The target was YbeY, an endoribonuclease from a bacterium of the Planctomycetota. Its binding site ran across the face of a β-sheet, along an exposed strand edge and onto the neighboring helices, with both hydrophobic and charged side chains on offer. The binder was a 90-residue minibinder. All structures and binding effects described here were computed, and none was measured.

Target sequence: MLMKKNRKIVITNEQSHVEIIPSQIKKALELIPELDNFRLSIVYVDDAEISTFNERYLKHTGPTDVLSFPISSKEGELIVSAETALREATERKIDVQGEILLYTFHGVLHLLGYDDHSDEEYKEMHAIEKKLLEQLGYTWSWDD

Starting binder sequence: MVTLDDDEGITPEIMEDLFMRQLDRLIDALENDPDFDEEDAEAHLDHMEHFLEEFVERFGETHPETVERLRDVLAKLRAAVKAVFERRRR

Backbone model:
Amino acid sequence: MLMKKNRKIVITNEQSHVEIIPSQIKKALELIPELDNFRLSIVYVDDAEISTFNERYLKHTGPTDVLSFPISSKEGELIVSAETALREATERKIDVQGEILLYTFHGVLHLLGYDDHSDEEYKEMHAIEKKLLEQLGYTWSWDD
Amino acid sequence: MVTLDDDEGITPEIMEDLFMRQLDRLIDALENDPDFDEEDAEAHLDHMEHFLEEFVERFGETHPETVERLRDVLAKLRAAVKAVFERRRR
């Protein structure tokens, strides 16, 4: 692992609902080797801010967990609501840091070309997300 | 969990807005985050530079005035960041 690749992922925290530790996020993303040549910006925001993006750019109302903006095949931006993550983790009685990582991984997989429009695609993405979270020591506890 | 993305491509207006928000975030971090160091600032500047290169590739022929404006803003920001950290090093 080379320190030079750390410059390809930039993380910005614009909320105080959940502690964001950029070094831990970047370390988790090392589990996805397809990111080695990908420039990624991740912004952690509250519900109000992500709702503004959702309404302005994507014609939906209200907060959501993550929005992904594919800039090119090798560059993208994620907007993640930490406030949504806190609410969902609290309701499910799970670790909020795991929920944050789930949203982050989900957004990254979309930027890398995965999709969840069909049942088969949904199951494939969930299988990848589950493996990543378990490698980091989280027990998969997202019920459907 | 609800996720939205724009897989039909991002408009030049969205890309410009995302670029300007990245600029605002860098300025805010320089002013308000005591743990934000020069390595962090350079990473953000490099990211914005590559973002702008992609904007030029995709929209440079149709939006030349936007390209000129964004290049000017980025050049001024990079110079300001350099000056801030040179002053802090003494």
């Amino acid at each position: 692992m080379l320190m030079k690749k750390n410059r390809k992922i930039v993380i910005t925290n614009e909320q105080s609902h959940v502690e964001i530790i950029p070094s831990q996020i970047k370390k988790a993303l090392e589990l996805i080797p397809e990111l080695d040549n990908f420039r990624l910006s991740i912004v952690y925001v509250d519900d109000a801010e992500i709702s503004t993006f959702n309404e302005r750019y994507l014609k939906h109302t209200g907060p959501t967990d993550v929005l992904s903006f594919p800039i090119s095949s090798k560059e993208g931006e994620l907007i993640v609501s930490a406030e949504t993550a806190l609410r969902e983790a609290t309701e499910r009685k799970i670790d909020v840091q795991g929920e944050i990582l789930l949203y982050t991984f989900h957004g990254v997989l979309h930027l890398l070309g995965y999709d969840d429009h069909s049942d088969e695609e949904y199951k494939e993405m969930h299988a990848i997300e589950k493996k990543l979270l378990e490698q980091l020591g989280y027990t998969w506890s997202w019920d459907d | 969990m609800v996720t939205l993305d724009d897989d039909e491509g991002i408009t030049p207006e969205i890309m410009e807005d995302l670029f300007m928000r990245q600029l605002d975030r860098l300025i805010d971090a320089l002013e308000n985050d005591p743990d934000f160091d020069e390595e962090d600032a350079e990473a953000h500047l490099d990211h914005m530079e590559h973002f702008l290169e992609e904007f030029v590739e995709r929209f440079g022929e149709t939006h030349p005035e936007t390209v000129e404006r964004l290049r000017d803003v980025l050049a001024k920001l990079r110079a300001a960041v350099k000056a801030v950290f040179e002053r802090r090093r003494r």

In the starting model, a short strand near the binder's N-terminus paired with the target's Val66 and Ser68. The following loop and first helix covered the target's Tyr57, Phe69 and Pro70, while the second helix stretched from the target's Val10 to its Ile71. Each round mutated the best design so far, called the template, and was judged against it.

Following p.Leu4Gln in the first round, the binder was predicted to bind about as strongly as before. Leu4, in the binder's strand, had rested against the target's Leu58, His60 and Leu67 and made backbone hydrogen bonds to Val66 and Ser68. The polar glutamine kept none of this steadily and only grazed Leu58, Ser68 and Pro70. The contacts did not explain why the loss cost so little. The template stayed the same, as it did after every tie.

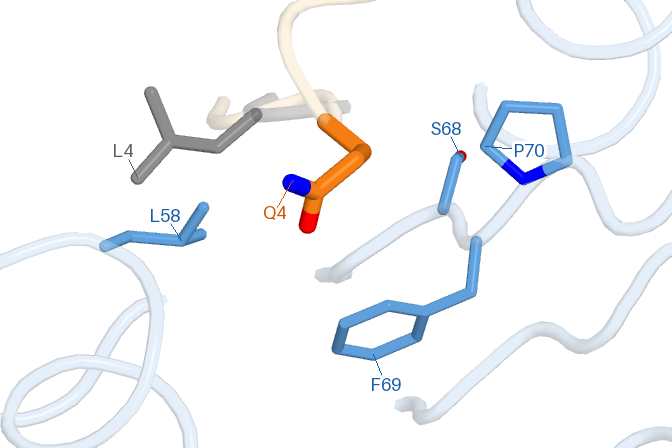
The p.Leu4Gln mutation near target Leu58, Ser68, Phe69 and Pro70, with the old binder overlaid on the new pose, the old side chain gray, the new one orange and target residues blue. The close-ups each come from a single predicted structure, whose polar contacts are dashed; a bond that most other predictions lack is treated as absent in the text.

The computed outcome of p.Glu42Leu in round two was no real change in binding. Neither the acid nor the leucine at this position in the second helix made lasting contact with the target. A hydrophobic side chain generally needs a surface to bury itself against before it can help.

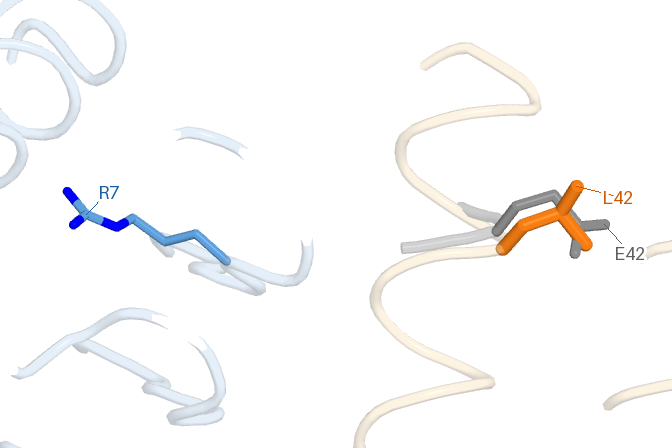
The p.Glu42Leu mutation, shown with target Arg7.

With p.Val2Pro in place in round three, the target was engaged about as well as by the template, according to the prediction. Val2, just ahead of the binder's strand, had made backbone hydrogen bonds to the target's Thr64 and Asp65. Proline, which has no amide hydrogen to donate, lost these bonds but lay against Thr64 and Leu67, perhaps an even trade.

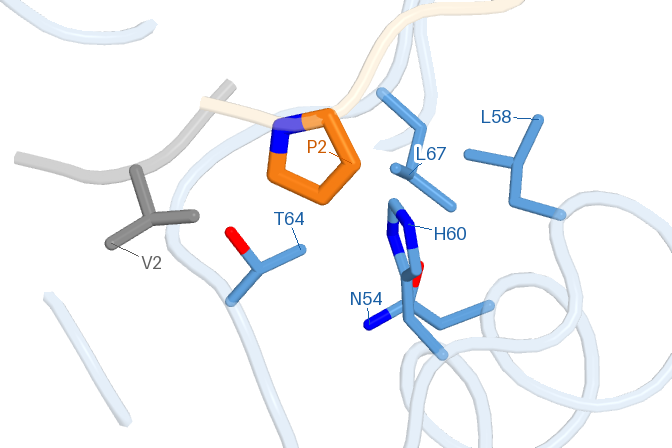
The p.Val2Pro mutation among target Asn54, Leu58, His60, Thr64 and Leu67, with the old binder overlaid on the new pose.

By the model's reckoning, round four's variant, p.Leu4Ala with p.Arg58Leu, was a far weaker binder than the template, and it was dropped. Ala4 still touched the target's Leu58 and Leu67 but lost His60 and the strand pairing. In the binder's second helix, leucine could not replace the hydrogen bond from Arg58 to the backbone of the target's Ile71. The binder's Ile10 also came away from Phe69 and Pro70. The damage was spread out and could not be assigned to either mutation alone.

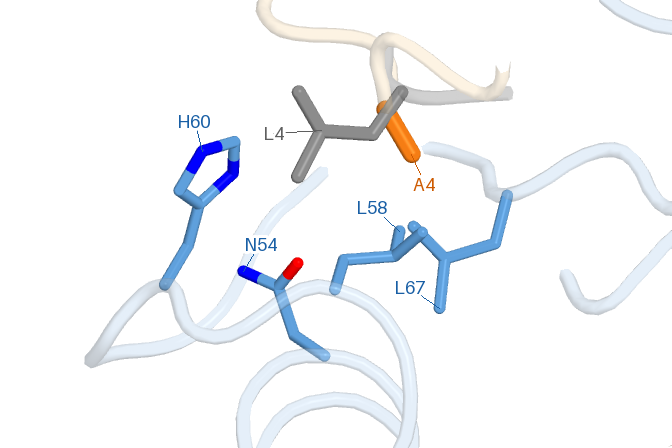
The p.Leu4Ala mutation with target Asn54, Leu58, His60 and Leu67.

Following p.Phe51Ala in round five, the binder was predicted to bind more strongly, and this variant became the template. Phe51, in the second helix, had leaned on the target's Ile71. Alanine gave up that packing and kept the backbone hydrogen bond to Glu75. A few polar contacts elsewhere also disappeared, so the contacts offered no direct reason for the gain. One possibility was that the ring had been too bulky for the helix to settle comfortably against the sheet.

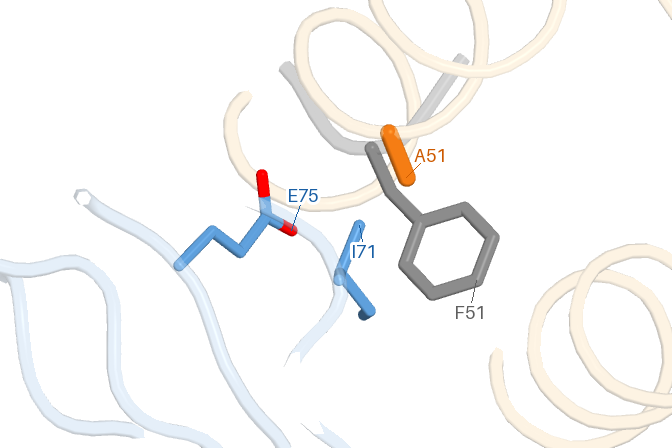
The p.Phe51Ala mutation beside target Ile71 and Glu75.

The predicted outcome of p.Met15Gln in round six was a large loss of binding, and the mutation was discarded. Both residues at this first-helix position only brushed the target's Ile71. Elsewhere, the binder's Asp46 lost a salt bridge to the target's Arg39, while the binder's Gln22 regained a hydrogen bond to Glu77. Such shifts hardly accounted for so large a fall. Methionine may have supported the binder's own hydrophobic packing in a way that a polar amide could not.

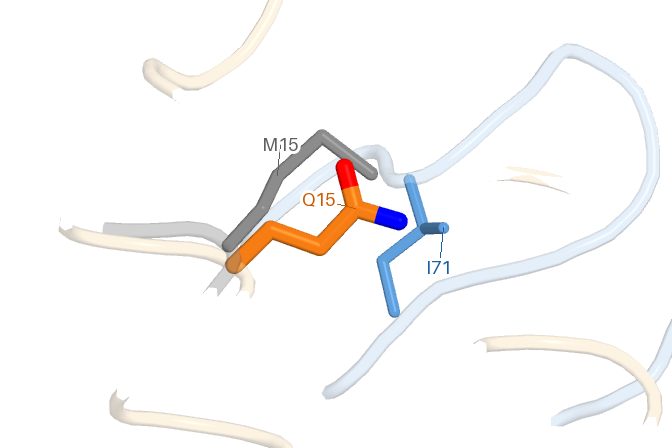
The p.Met15Gln mutation near target Ile71.

With p.Glu54Lys in place in round seven, the modelled target was engaged far worse than by the template, which was retained. Glu54, in the second helix, had lain against the target's Ile71 and Ser72. The lysine variant could not be placed reliably on the target, so there were no new contacts to interpret. Simple repulsion from the target was not an obvious cause, since the nearby Glu75 was acidic. The charge reversal might instead have disturbed the binder's helix, where Arg58 sat one turn away.

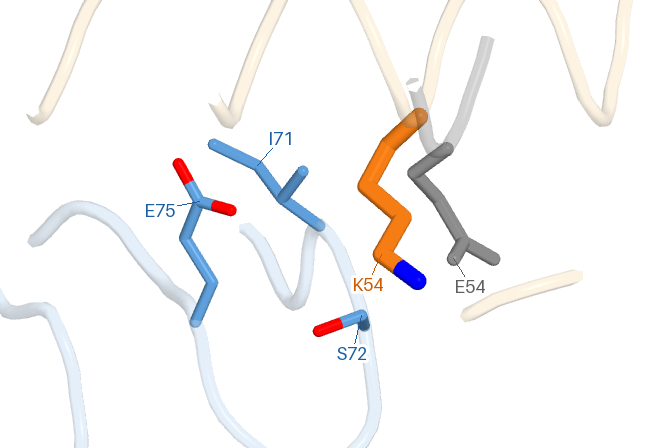
The p.Glu54Lys mutation with target Ile71, Ser72 and Glu75.

By the model's reckoning, round eight's pairing of p.Ile10Val and p.Glu54Lys made a much weaker binder than the template, and it was set aside. Ile10, in the loop before the first helix, had covered the target's Phe69 and Pro70, and valine offered one carbon less. Again no trustworthy pose emerged. Because Lys54 alone had been enough to cause this, the round said little about valine.

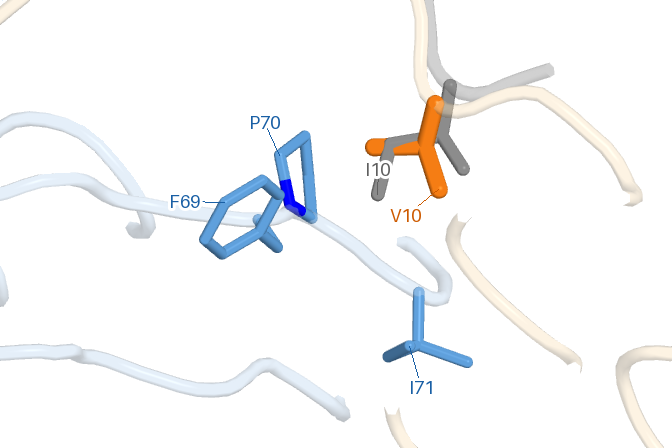
The p.Ile10Val mutation with target Phe69, Pro70 and Ile71.

Following p.Ile10Thr and p.Glu54Lys in round nine, the binder was expected to bind far more weakly, and neither mutation was kept. Threonine brought a hydroxyl to a position that had faced hydrophobic side chains, but the pose was too uncertain to show its effect. As with valine, it did not rescue the Lys54 variant.

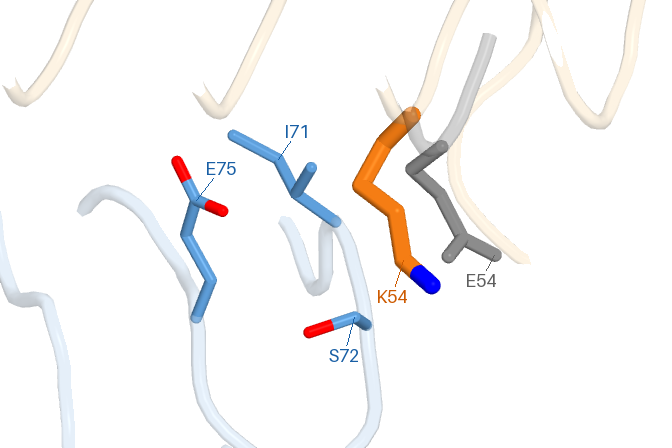
The p.Glu54Lys mutation, shown with target Ile71, Ser72 and Glu75.

The modelled outcome of p.Asp6Gly in round ten was essentially unchanged binding. Asp6, just past the binder's strand, had only skimmed the target's Pro70, and glycine came lightly against Leu58, Ser68 and Phe69. The binder's Leu4 picked up packing on the target's Leu67. The aspartate apparently had little to lose, and the template stood.

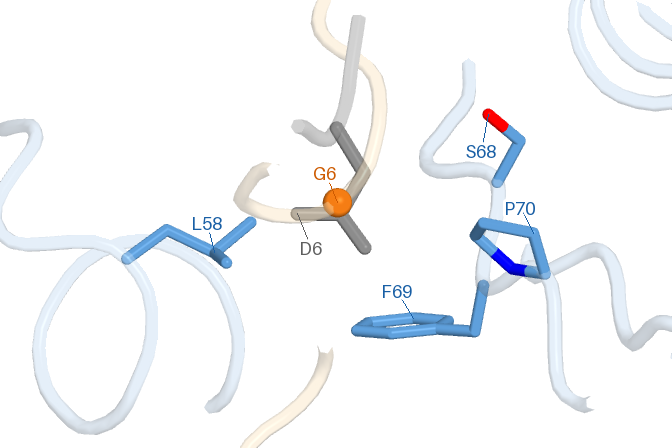
The p.Asp6Gly mutation near target Leu58, Ser68, Phe69 and Pro70.

With p.Glu8Val in place in round eleven, predicted engagement of the target matched the template's, and the mutation was not adopted. Neither residue at this loop position held any steady contact with the target. As at binder position 42, exchanging an acid for a hydrophobe away from the contact surface made little difference.

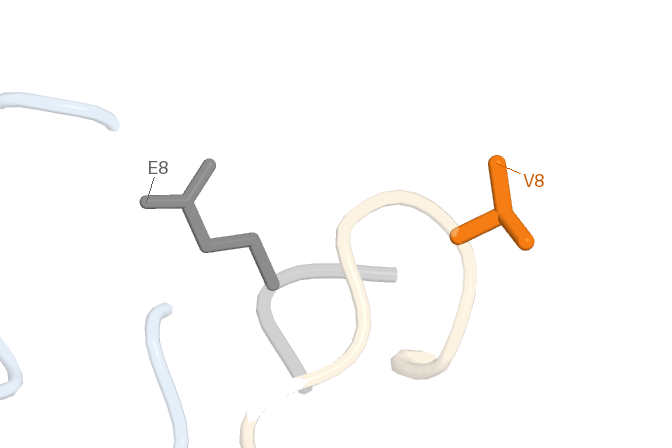
The p.Glu8Val mutation, with the old binder overlaid on the new pose and no target residue close enough to draw.

By the model's reckoning, the p.Val2Thr variant of round twelve was about as good a binder as the template, which remained in place. By now Val2 made only glancing contact with the target's Thr64, and the similarly shaped threonine did no more with Asp65. The binder's Asp7 gained packing on Ser68 and Pro70. Together with the proline result, this suggested a loosely held, tolerant N-terminus.

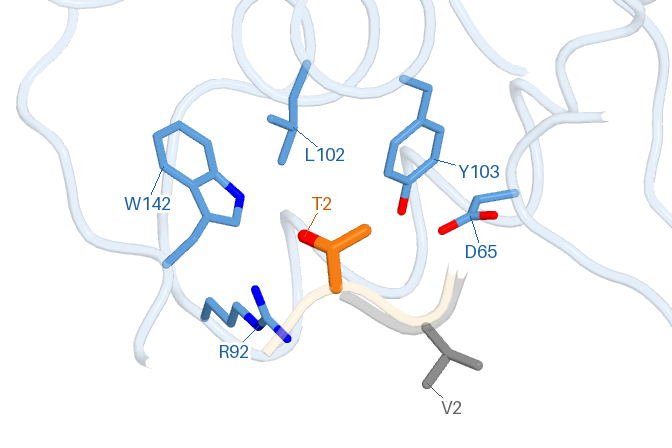
The p.Val2Thr mutation with target Asp65, Arg92, Leu102, Tyr103 and Trp142, the old binder overlaid on the new pose.

Following p.Ile10Met in round thirteen, the binder was predicted to bind more strongly, and the mutation was carried forward. Methionine kept this loop position's hold on the target's Phe69 and Pro70 and also reached Ile71. Its longer, unbranched side chain probably covered the hydrophobic patch more fully. Meanwhile the binder's Glu54 and Arg58 both lost their contacts with Ile71, which suggested that those contacts were not essential in themselves.

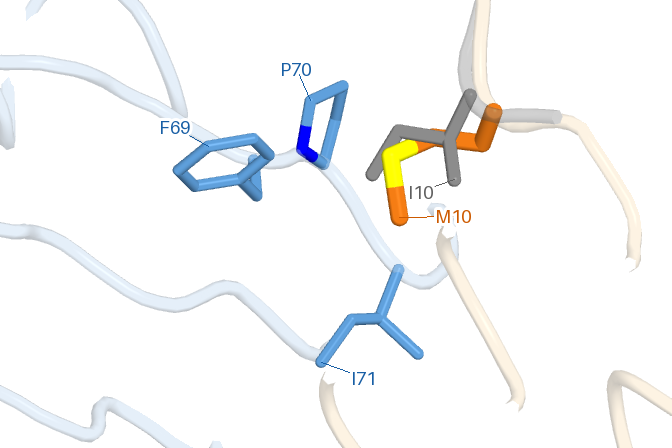
The p.Ile10Met mutation against target Phe69, Pro70 and Ile71.

The computed outcome of p.Asp7Pro with p.His44Arg in round fourteen was a gain in binding, and both entered the template. In the binder's loop, Asp7 had lacked a steady partner, whereas proline settled on the target's Phe69, a natural pairing of its ring with an aromatic face. In the second helix, arginine preserved histidine's packing on the target's Val10 and added hydrogen bonds to Thr12 and the backbone of Ile11, as its long reach and guanidinium group allow. The binder's Val2 also gained contact with Leu102 and Tyr103. Either mutation, or both, could have supplied the improvement.

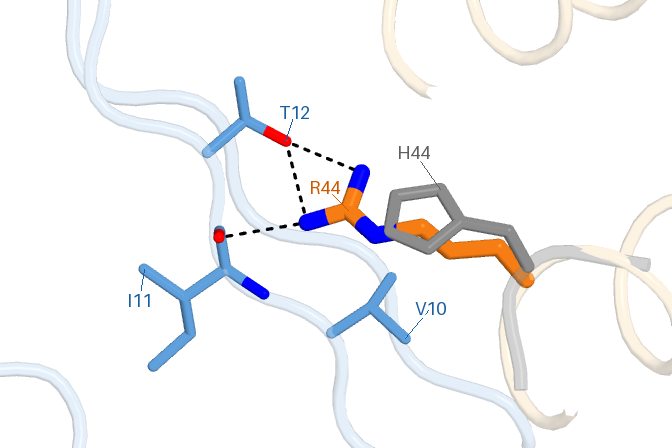
The p.His44Arg mutation beside target Val10, Ile11 and Thr12.

With p.Leu18Ile in place in round fifteen, the target was predicted to be engaged as well as by the template, which was kept. Both isomers reached from the first helix to the target's Phe69. Hydrophobic contact seemed to matter more here than the position of the branch.

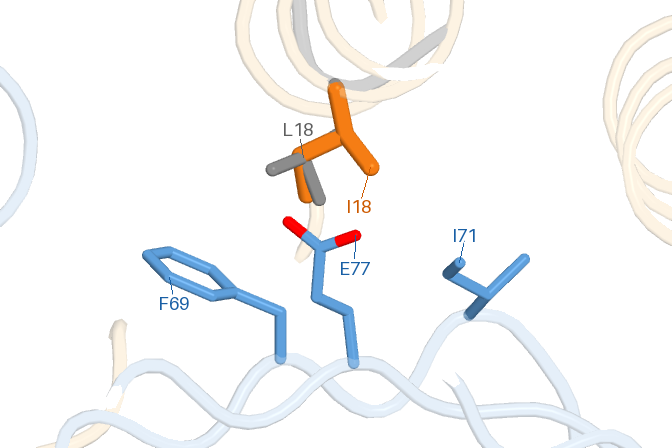
The p.Leu18Ile mutation with target Phe69, Ile71 and Glu77.

By the model's reckoning, round sixteen's variant, p.Leu4Glu with p.Asp6Gly, bound about as well as the template and did not replace it. The template's strand now lay shifted by a residue from its starting register, with Leu4 against the target's Val66, Ser68, His106 and His110. Glutamate stayed against the valine and histidines and hydrogen-bonded to Ser68, so this partly polar site seemed able to accommodate an acid. Gly6 gave up the aspartate's packing on Ser68 and His110, and the binder's Asp5 lost its hydrogen bonds to Asn54 and Thr64. Gains and losses may have cancelled.

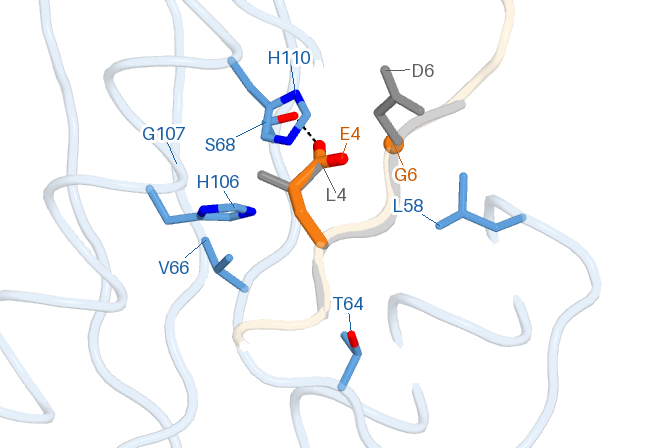
The p.Leu4Glu and p.Asp6Gly mutations among target Leu58, Thr64, Val66, Ser68, His106, Gly107 and His110.

Following p.Gln22Met in round seventeen, predicted binding was about as strong as before, and the template was unchanged. Gln22, in the first helix, had hydrogen-bonded to the target's Glu77, while methionine merely grazed Ile71, Glu75 and Glu77. The binder's Arg25 also lost its salt bridge to Glu14. These polar links appeared to add little, perhaps because water could substitute for them.

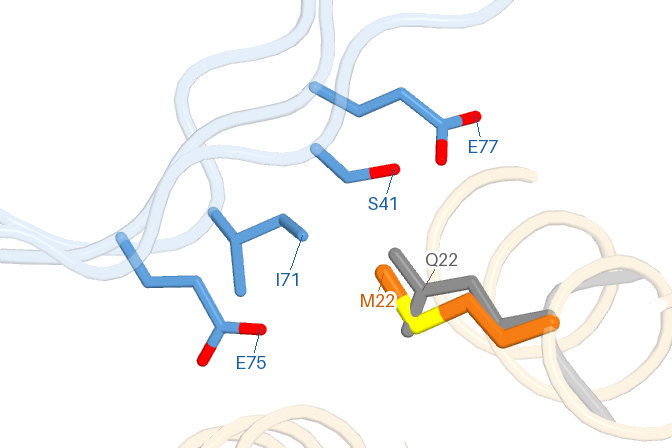
The p.Gln22Met mutation near target Ser41, Ile71, Glu75 and Glu77.

The predicted outcome of p.Leu4Val with p.Arg21Ala in round eighteen was a loss of binding, and the pair was rejected. Val4 kept the target's Val66, His106 and His110 but lost Ser68, and the hydrogen bonding of the neighboring binder residues Thr3 and Asp5 weakened. In the first helix, Arg21 had formed a salt bridge with the target's Glu49 and lain across Phe53, whereas alanine scarcely reached the ring. The binder's Arg25 picked up Glu49, but this did not make up the deficit. Neither mutation was tested alone, so the blame could not be divided.

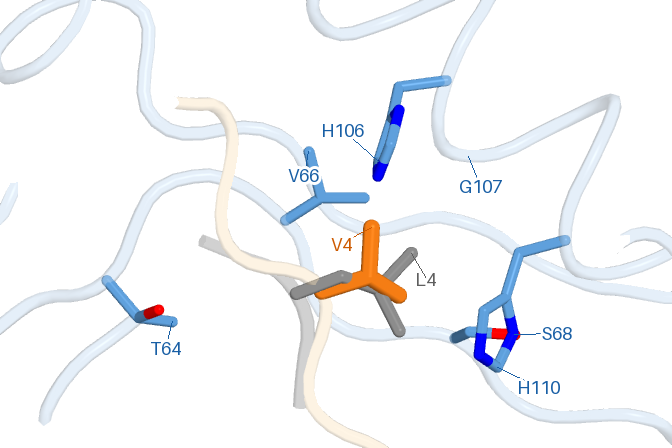
The p.Leu4Val mutation with target Thr64, Val66, Ser68, His106, Gly107 and His110.

With p.Asp5Ala and p.Arg44Phe in place in round nineteen, modelled engagement of the target was level with the template's, and neither was adopted. Ala5 lost the hydrogen bonds to the target's Asn54 and Thr64 but preserved the backbone pairing with Val66 and Ser68. Phe44 still covered Val10 without bonding to Ile11 or Thr12, and the binder's Arg21 lost its salt bridge to Glu49. New hydrogen bonds from the binder's Thr3 to Asp65 and from its Asp6 to His110 may have compensated. The result cautioned against crediting round fourteen's gain to arginine's hydrogen bonds alone.

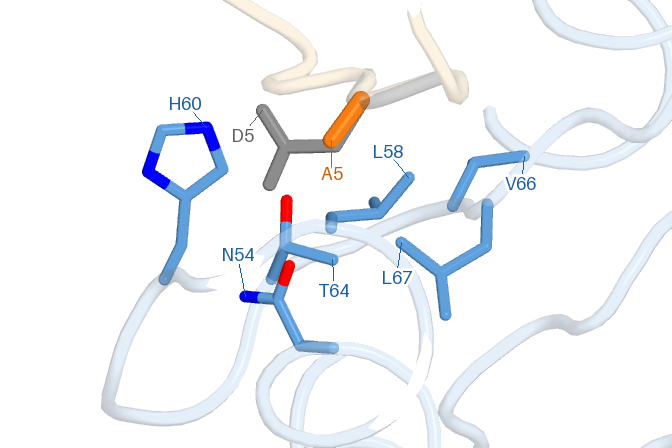
The p.Asp5Ala mutation among target Asn54, Leu58, His60, Thr64, Val66 and Leu67.

The best design overall was therefore the template from round fourteen, carrying p.Asp7Pro, p.Ile10Met, p.His44Arg and p.Phe51Ala. It was predicted to bind far better than the starting design, with a confidently modelled interface.

Final binder sequence: MVTLDDPEGMTPEIMEDLFMRQLDRLIDALENDPDFDEEDAEARLDHMEHALEEFVERFGETHPETVERLRDVLAKLRAAVKAVFERRRR

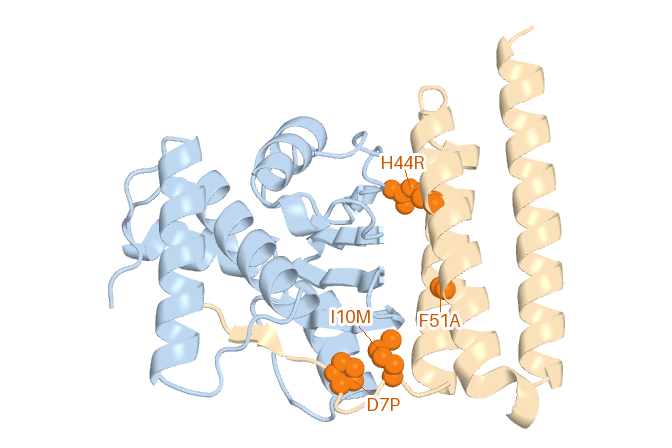
The final complex, with the target pale blue, the binder pale orange and the side chains that differ from the start shown as orange spheres.

Taken together, the predictions favored a binder that covered the target's Phe69, Pro70 and Ile71 with hydrophobic side chains: a long, flexible methionine at binder position 10, supported by Pro7, Ile14 and either leucine or isoleucine at 18. The binder's strand paired with the target's Val66 and Ser68 through its backbone and tolerated several side-chain changes. Along the second helix, the models preferred a small residue at 51 and accepted either arginine or phenylalanine at 44 over the target's Val10. Binder Arg21, lying across the target's Phe53, seemed worth keeping, although its role was never isolated.

The predictions argued against lysine at binder position 54, glutamine in place of Met15, and shrinking Leu4 while also removing Arg21 or Arg58. They offered no reward for hydrophobes at positions 8 and 42, which made no steady contact with the target.